Engineer: An arginine stands among the hydrophobic residues of this site on a CENP-V/GFA domain-containing protein from leotiomyceta.

The target is: MSQKPSSPPTTVTGSCLCQAVKYTVSGSPRGTVLCHCSNCQKTTGSAFANNLRVLKSKLTILSGEDKIKCHKDSNTKSGIELSRYFCGDCGSPVYLTNPEFQGLVVLYTGCIDTDAKHERPRGEMFGENTRKWFAGVEGASKL

The starting nanobody is: QVQLQESGGGLVQPGGSLRLSCAASGTDDYTDPDGWYRQAPGKERELVASIIWFVKIKYAESVEGRFTISRDNVKNTLYLQMNSLKPEDTAMYYCRDRLRKSWGQGTQVTVSS

Computed backbone of the complex, before any changes:
């Protein structure tokens, strides 16, 4: 008996560890991607970041905008300076922006509270940095 | 699912310019077509230009300095500005979304006098 796919959520919500920062994303944001670069590993304190790209116009910060701090990360594999945003009270990485991709923000899925957090990643980036014990995500595109 | 539709091809003289567009549509709010490829008769499909998140924009050596890849994230549209066109640029040009494993149907570019 096959399991039916769940309905996509109509609203994605997320929050930092201390709950000071809360946000929603409207619409149907999909297409998460793992990033194995060392900066994402350090930013998340994990083997990778799992990233969800959303239209900036669909992201709403409900609370804690004054708590959000930014780190300008200029030492990236691409040479592009990224703006990495996190909660200044608890350190949770919340989102990042890329100046070459105006109109988009990238959410770190670790802060997502709704069922969208379970979306299977569709791709992986910087696979040469994959932890040796991790086999990757089955079916994911290598970017 | 994503559907990719290329446009903007045509017949142009050497030295001319064309702008290709790839409109992406589907069930996701954001799609990210990320590359232009081309295939001339009797040759294999080759990468022309790519623009991928966190990865530096890449161009085939033969087009660097003449072609510019760009995207409009709000319109889900990928562009290729082709300047100083040469007869060897004649090919079918395809748009690709690597994340969604999709290709467009192609738009023909023909450069001849």
């Amino acid at each position: 008996m096959s399991q039916k796919p769940s309905s996509p959520p109509t609203t994605v919500t997320g929050s930092c560890l201390c709950q000071a920062v809360k946000y929603t994303v409207s619409g149907s944001p999909r297409g998460t991607v793992l990033c194995h670069c060392s900066n994402c590993q350090k930013t998340t304190g994990s083997a990778f970041a799992n990233n969800l790209r959303v239209l900036k116009s669909k992201l709403t910060i409900l609370s804690g905008e004054d708590k959000i701090k930014c780190h300008k990360d200029s030492n990236t594999k691409s040479g592009i300076e990224l703006s990495r945003y996190f909660c200044g009270d608890c350190g949770s990485p919340v989102y990042l922006t890329n100046p070459e991709f105006q109109g988009l923000v990238v959410l770190y899925t670790g802060c997502i509270d709704t069922d969208a957090k379970h979306e299977r990643p569709r791709g992986e980036m910087f696979g040469e940095n994959t932890r040796k014990w991790f086999a990757g995500v089955e079916g994911a595109s290598k970017l | 699912q994503v559907q990719l539709q290329e446009s903007g091809g045509g017949l142009v003289q050497p030295g001319g310019s064309l702008r290709l567009s790839c409109a992406a549509s589907g069930t996701d709010d954001y799609t990210d077509p990320d590359g232009w490829y081309r295939q001339a008769p009797g040759k294999e499909r080759e990468l022309v230009a790519s623009i991928i998140w966190f990865v530096k924009i890449k161009y085939a050596e033969s087009v660097e300095g003449r072609f510019t890849i760009s995207r409009d994230n709000v319109k889900n549209t990928l562009y290729l500005q082709m300047n100083s066109l040469k007869p060897e640029d004649t090919a079918m040009y395809y748009c690709r979304d690597r994340l969604r494993k999709s290709w467009g149907q192609g738009t023909q570019v023909t450069v001849s006098s």

Analyst: Numbering runs sequentially along each chain. All structures and binding effects here are computed, and none is a laboratory measurement.

Engineer: What does W53F+R100L do in the binder?

Analyst: It is predicted to be neutral, so the parent sequence stays. In CDR2, Phe53 keeps tryptophan's contacts with target Arg53, Phe101 and Val106, adding Leu96 and Asn98. In CDR3, Leu100 removes a positive charge near target Arg53 and Arg122. However, binder Asp29 loses target Gly27 and Ser28, perhaps offsetting any gain.

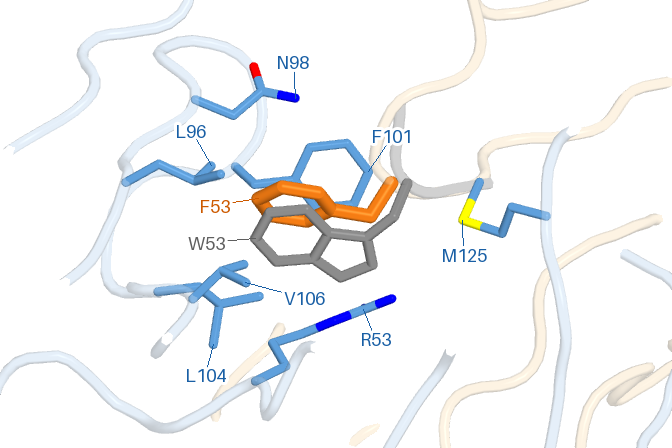
W53F near target Arg53 and Phe101, with the old side chain gray, the new orange and target residues blue. Here and below, any dashes link polar atoms that lie close in one sampled model; the text follows the consensus of the predictions, so the two can differ.

Engineer: And R98Y+L99P, in CDR3?

Analyst: This mutant is predicted to weaken binding and is dropped. Binder Arg98's hydrogen bonds to target Ser141 and Lys142 disappear, as does Leu99's packing against target Gly31 and Val33. Both new residues rest on target Arg122, and the pose shifts.

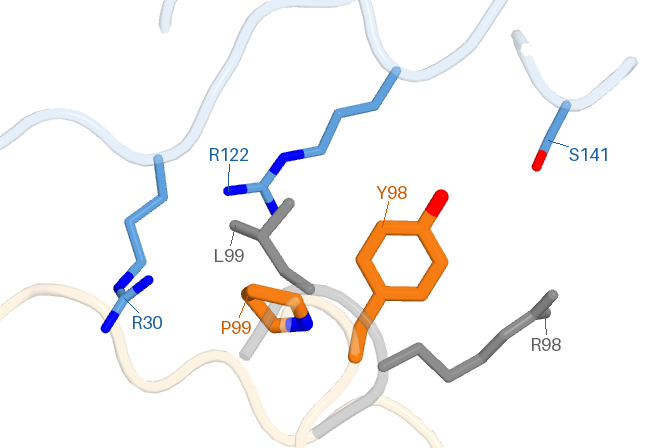
R98Y+L99P near target Arg122 and Ser141, with the old binder overlaid on the new pose.

Engineer: What about I52F+W53V in CDR2?

Analyst: The pair is predicted to improve binding and enters the parent sequence. Binder Ile52 only grazes target Met125 and Leu143, whereas Phe52 lies against both and against target Arg53. Binder Val53 keeps target Arg53 and Phe101, trades Val106 for Leu104, and makes a backbone hydrogen bond to Asn98. The ring may fit better one position earlier.

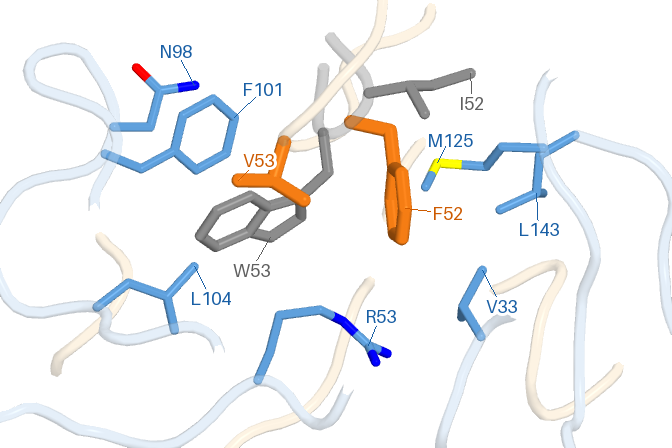
I52F+W53V with target Arg53, Phe101, Met125 and Leu143.

Engineer: Next door, F54L+V55M?

Analyst: It is predicted to strengthen binding and is carried forward. Binder Leu54 retains target Leu82, Leu96 and Met125 while giving up Asn51 and Val106. Binder Met55 reaches beyond valine's partner, target Phe126, to Met125 and Leu143. Its longer, flexible chain plausibly follows this nonpolar surface better, though the replacements' contributions cannot be separated.

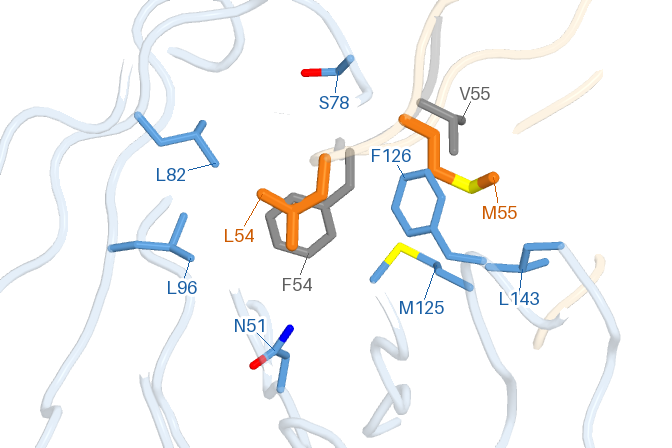
F54L+V55M with target Leu82, Leu96, Met125 and Phe126.

Engineer: How does F52I fare alone?

Analyst: The reversion is predicted to impair binding, so Phe52 stays. Isoleucine holds target Leu143 but loses Arg53 and Met125. This isolates position 52 and suggests that the broad ring helps by spanning those residues.

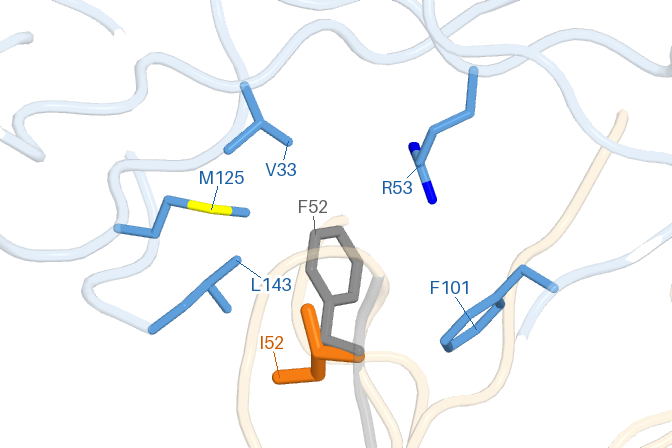
F52I with target Arg53, Met125 and Leu143.

Engineer: What happens with K56G+R98E?

Analyst: It is predicted to be deleterious and is set aside. Binder Glu98 adds a hydrogen bond and packing with target Ser141, while Gly56 gives up a faint touch on target Ser78. Elsewhere in CDR2, Phe52 loses target Arg53 and Met125, and Leu54 loses target Leu82. Glycine may loosen the loop.

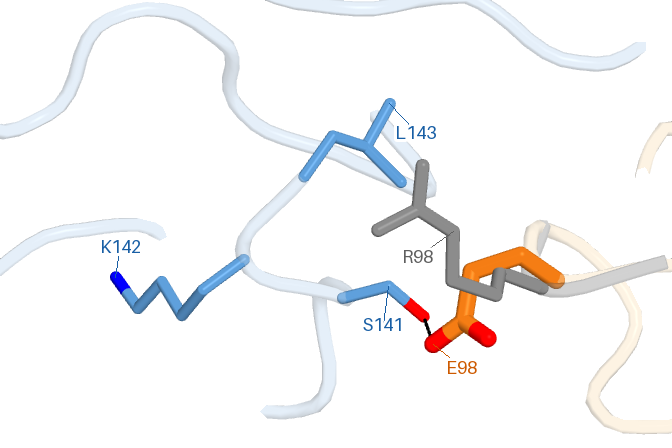
R98E with target Ser141, Lys142 and Leu143.

Engineer: And M55Y?

Analyst: Tyrosine is predicted to weaken binding, so the binder keeps Met55. The ring meets the same target residues, Met125, Phe126 and Leu143, and tyrosine adds hydrogen bonds to the target backbone. The contacts do not explain the loss.

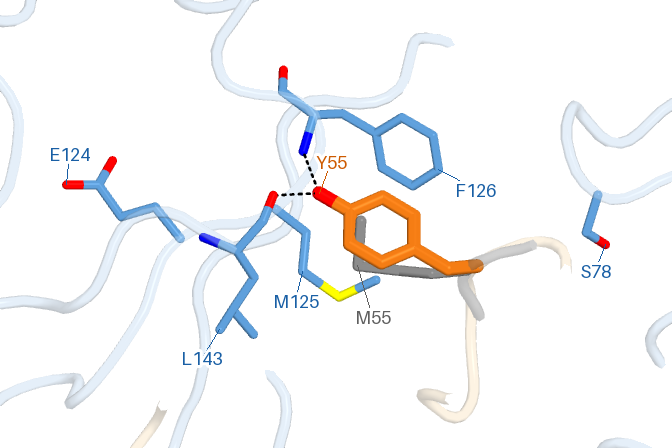
M55Y with target Met125, Phe126 and Leu143.

Engineer: What does D34N do in CDR1?

Analyst: It is predicted to impair binding and is not kept. Binder Asp34 merely brushes target Leu143, and asparagine has no lasting contact. Yet binder Tyr30 comes away from target Arg53 and Leu104, so the aspartate may help position CDR1.

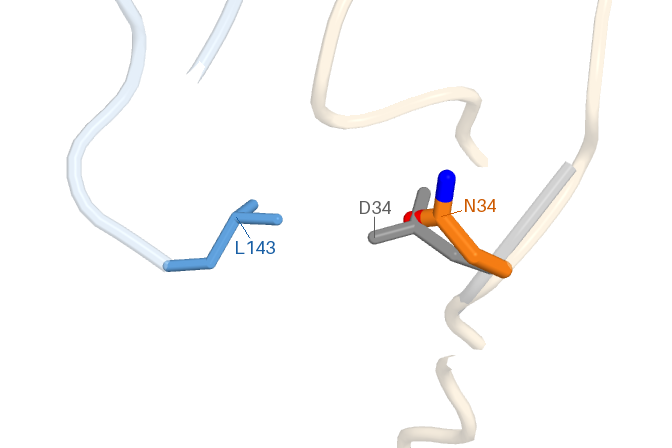
D34N with target Leu143.

Engineer: And its neighbor, P33I?

Analyst: This replacement is predicted to be beneficial and joins the parent sequence. Neither side chain steadily touches the target, so the effect is probably indirect, with the loop resettling once proline's constraint is gone. Binder Asp28 trades target Arg30 for a backbone hydrogen bond to target Lys58, and binder Asp29 gains target Pro29. Binder Arg100 loses a hydrogen bond but escapes the like charge of target Arg53.

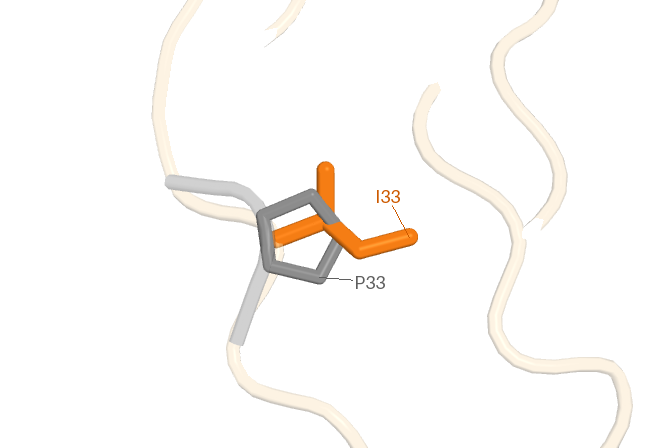
P33I, with no target residue near enough to draw.

Engineer: How about D29N+D32F?

Analyst: That mutant is predicted to weaken binding greatly and is rejected. Binder Asp29 loses its salt bridge to target Lys58 and its hold on the Gly27 to Pro29 loop. Binder Phe32 lies against target Arg53 and Leu104 but cannot reproduce aspartate's salt bridge to that arginine. Charge pairing seems important, though either replacement could dominate.

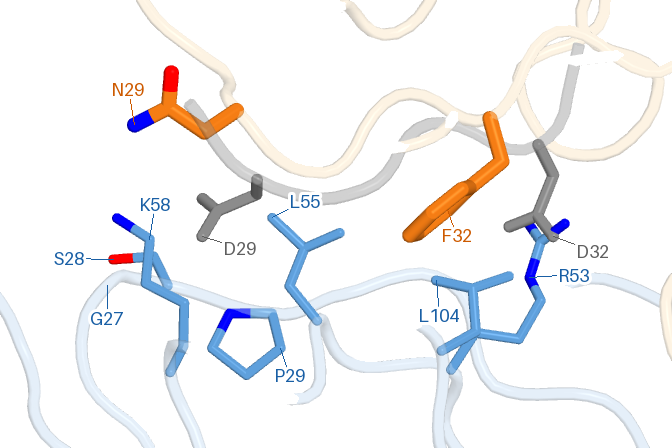
D29N+D32F with target Ser28, Arg53, Lys58 and Leu104.

Engineer: What comes of D34F?

Analyst: It is predicted to be strongly deleterious, and Asp34 remains. Phenylalanine finds no stable partner on the target. Binder Asp28 and Asp29 lose their hydrogen bonds to target Lys58 and Ser28, respectively, again suggesting a disturbed CDR1.

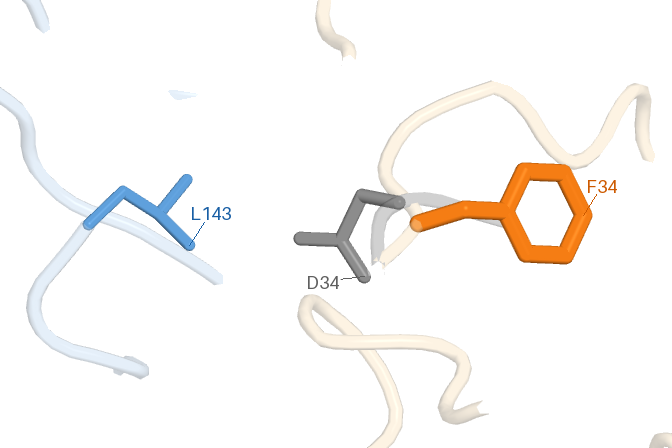
D34F with target Leu143.

Engineer: And D34G+I51Y?

Analyst: Together they are predicted to impair binding, so neither is kept. Binder Gly34 loses the light touch on target Leu143, while Tyr51 meets target Phe101 as isoleucine does. Binder Val53 also slips off target Val106. This fits a preference for Asp34, although tyrosine may contribute.

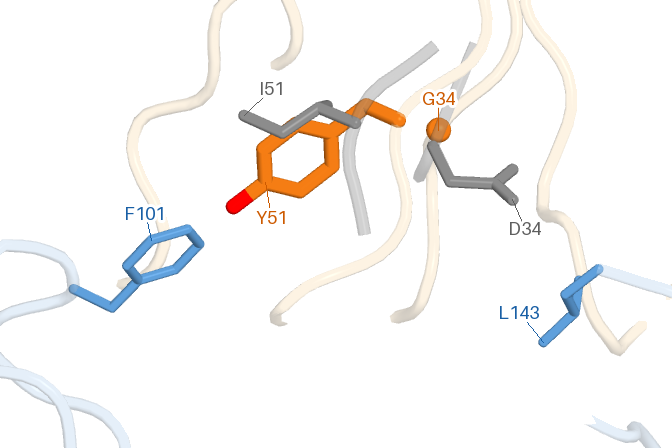
D34G+I51Y with target Phe101 and Leu143.

Engineer: What about F52I+R98Y?

Analyst: This combination is predicted to weaken binding and is discarded. Binder Tyr98 preserves arginine's contacts with target Ser141 and Leu143, but Ile52 loses target Arg53 and only skims Met125 and Leu143. Given the result for F52I alone, the missing ring is the likelier cause.

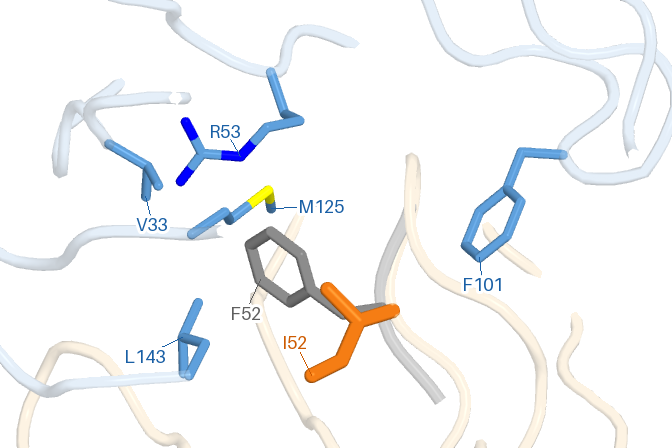
F52I with target Arg53, Phe101, Met125 and Leu143.

Engineer: And D28Y+L54K?

Analyst: It is predicted to impair binding severely, so the parent sequence stands. Binder Tyr28 lacks the backbone hydrogen bond to target Lys58. Binder Lys54 leaves target Leu82, Leu96 and Met125 for Phe126, and the nanobody shifts. Burying a charge in that nonpolar patch is probably costly, though neither replacement is isolated.

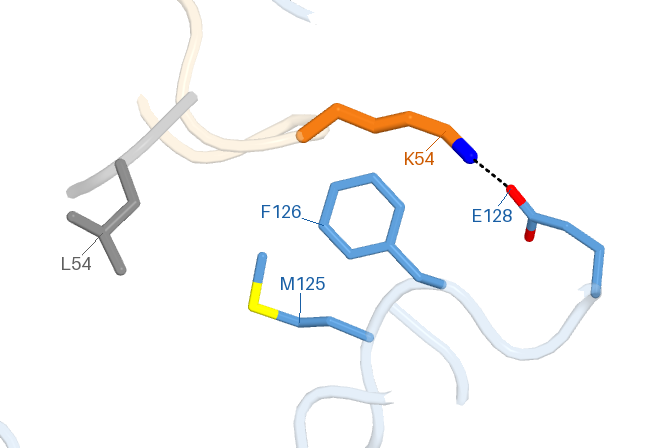
L54K near target Met125, Phe126 and Glu128, with the old binder overlaid on the new pose.

Engineer: What does K56G+R98E do with Ile33 present?

Analyst: Here it is predicted to be neutral, and it is not adopted. Binder Gly56 loses target Ser78 and Glu98 gains contact with target Ser141, much as before, but binder Phe52 and Leu54 now keep their packing. That may explain why the same replacements fare differently in this background.

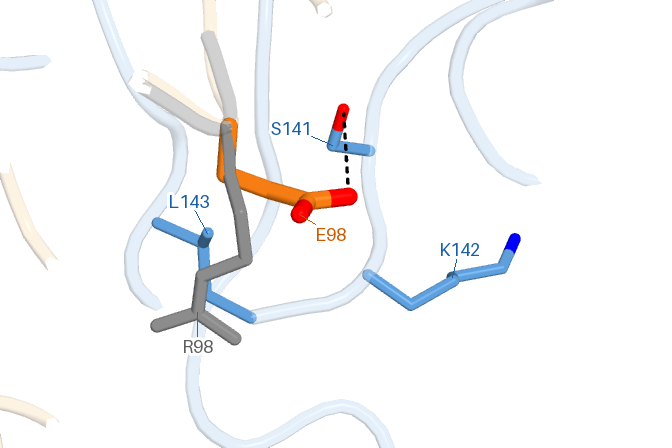
R98E with target Ser141, Lys142 and Leu143.

Engineer: Which design comes out best overall?

Analyst: The one carrying P33I+I52F+W53V+F54L+V55M, which is predicted to bind far better than the start, with a confidently modelled interface.

Its sequence is: QVQLQESGGGLVQPGGSLRLSCAASGTDDYTDIDGWYRQAPGKERELVASIFVLMKIKYAESVEGRFTISRDNVKNTLYLQMNSLKPEDTAMYYCRDRLRKSWGQGTQVTVSS

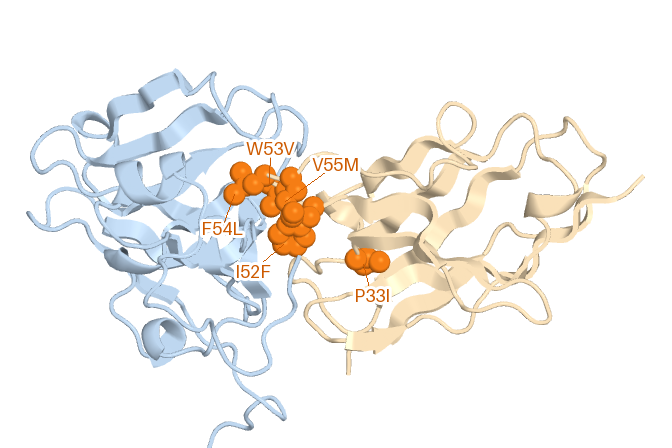
The final complex, with the target pale blue, the binder pale orange and side chains that differ from the start as orange spheres.

Engineer: So what does this target want from a binder?

Analyst: The predictions favor a hydrophobic CDR2. An aromatic ring at binder position 52, spanning target Arg53, Met125 and Leu143, has the most direct support. Beside it, binder Val53 covers target Phe101 and Leu104, binder Leu54 meets target Leu82 and Leu96, and the binder's flexible Met55 lies along target Phe126 and Leu143.

They also favor an acidic CDR1, with Asp29 paired to target Lys58 and Asp32 to target Arg53, while binder Ile33 and Asp34 appear to help indirectly. In CDR3, position 98 makes a backbone hydrogen bond to target Ser141 with several different side chains, and Leu99 supplies nonpolar contact with target Val33 and Leu143.

They disfavor isoleucine at binder position 52, tyrosine at 55 and replacing Asp34. On the less certain evidence of paired replacements, they also argue against lysine at 54, proline at 99 and removing both salt-bridging aspartates.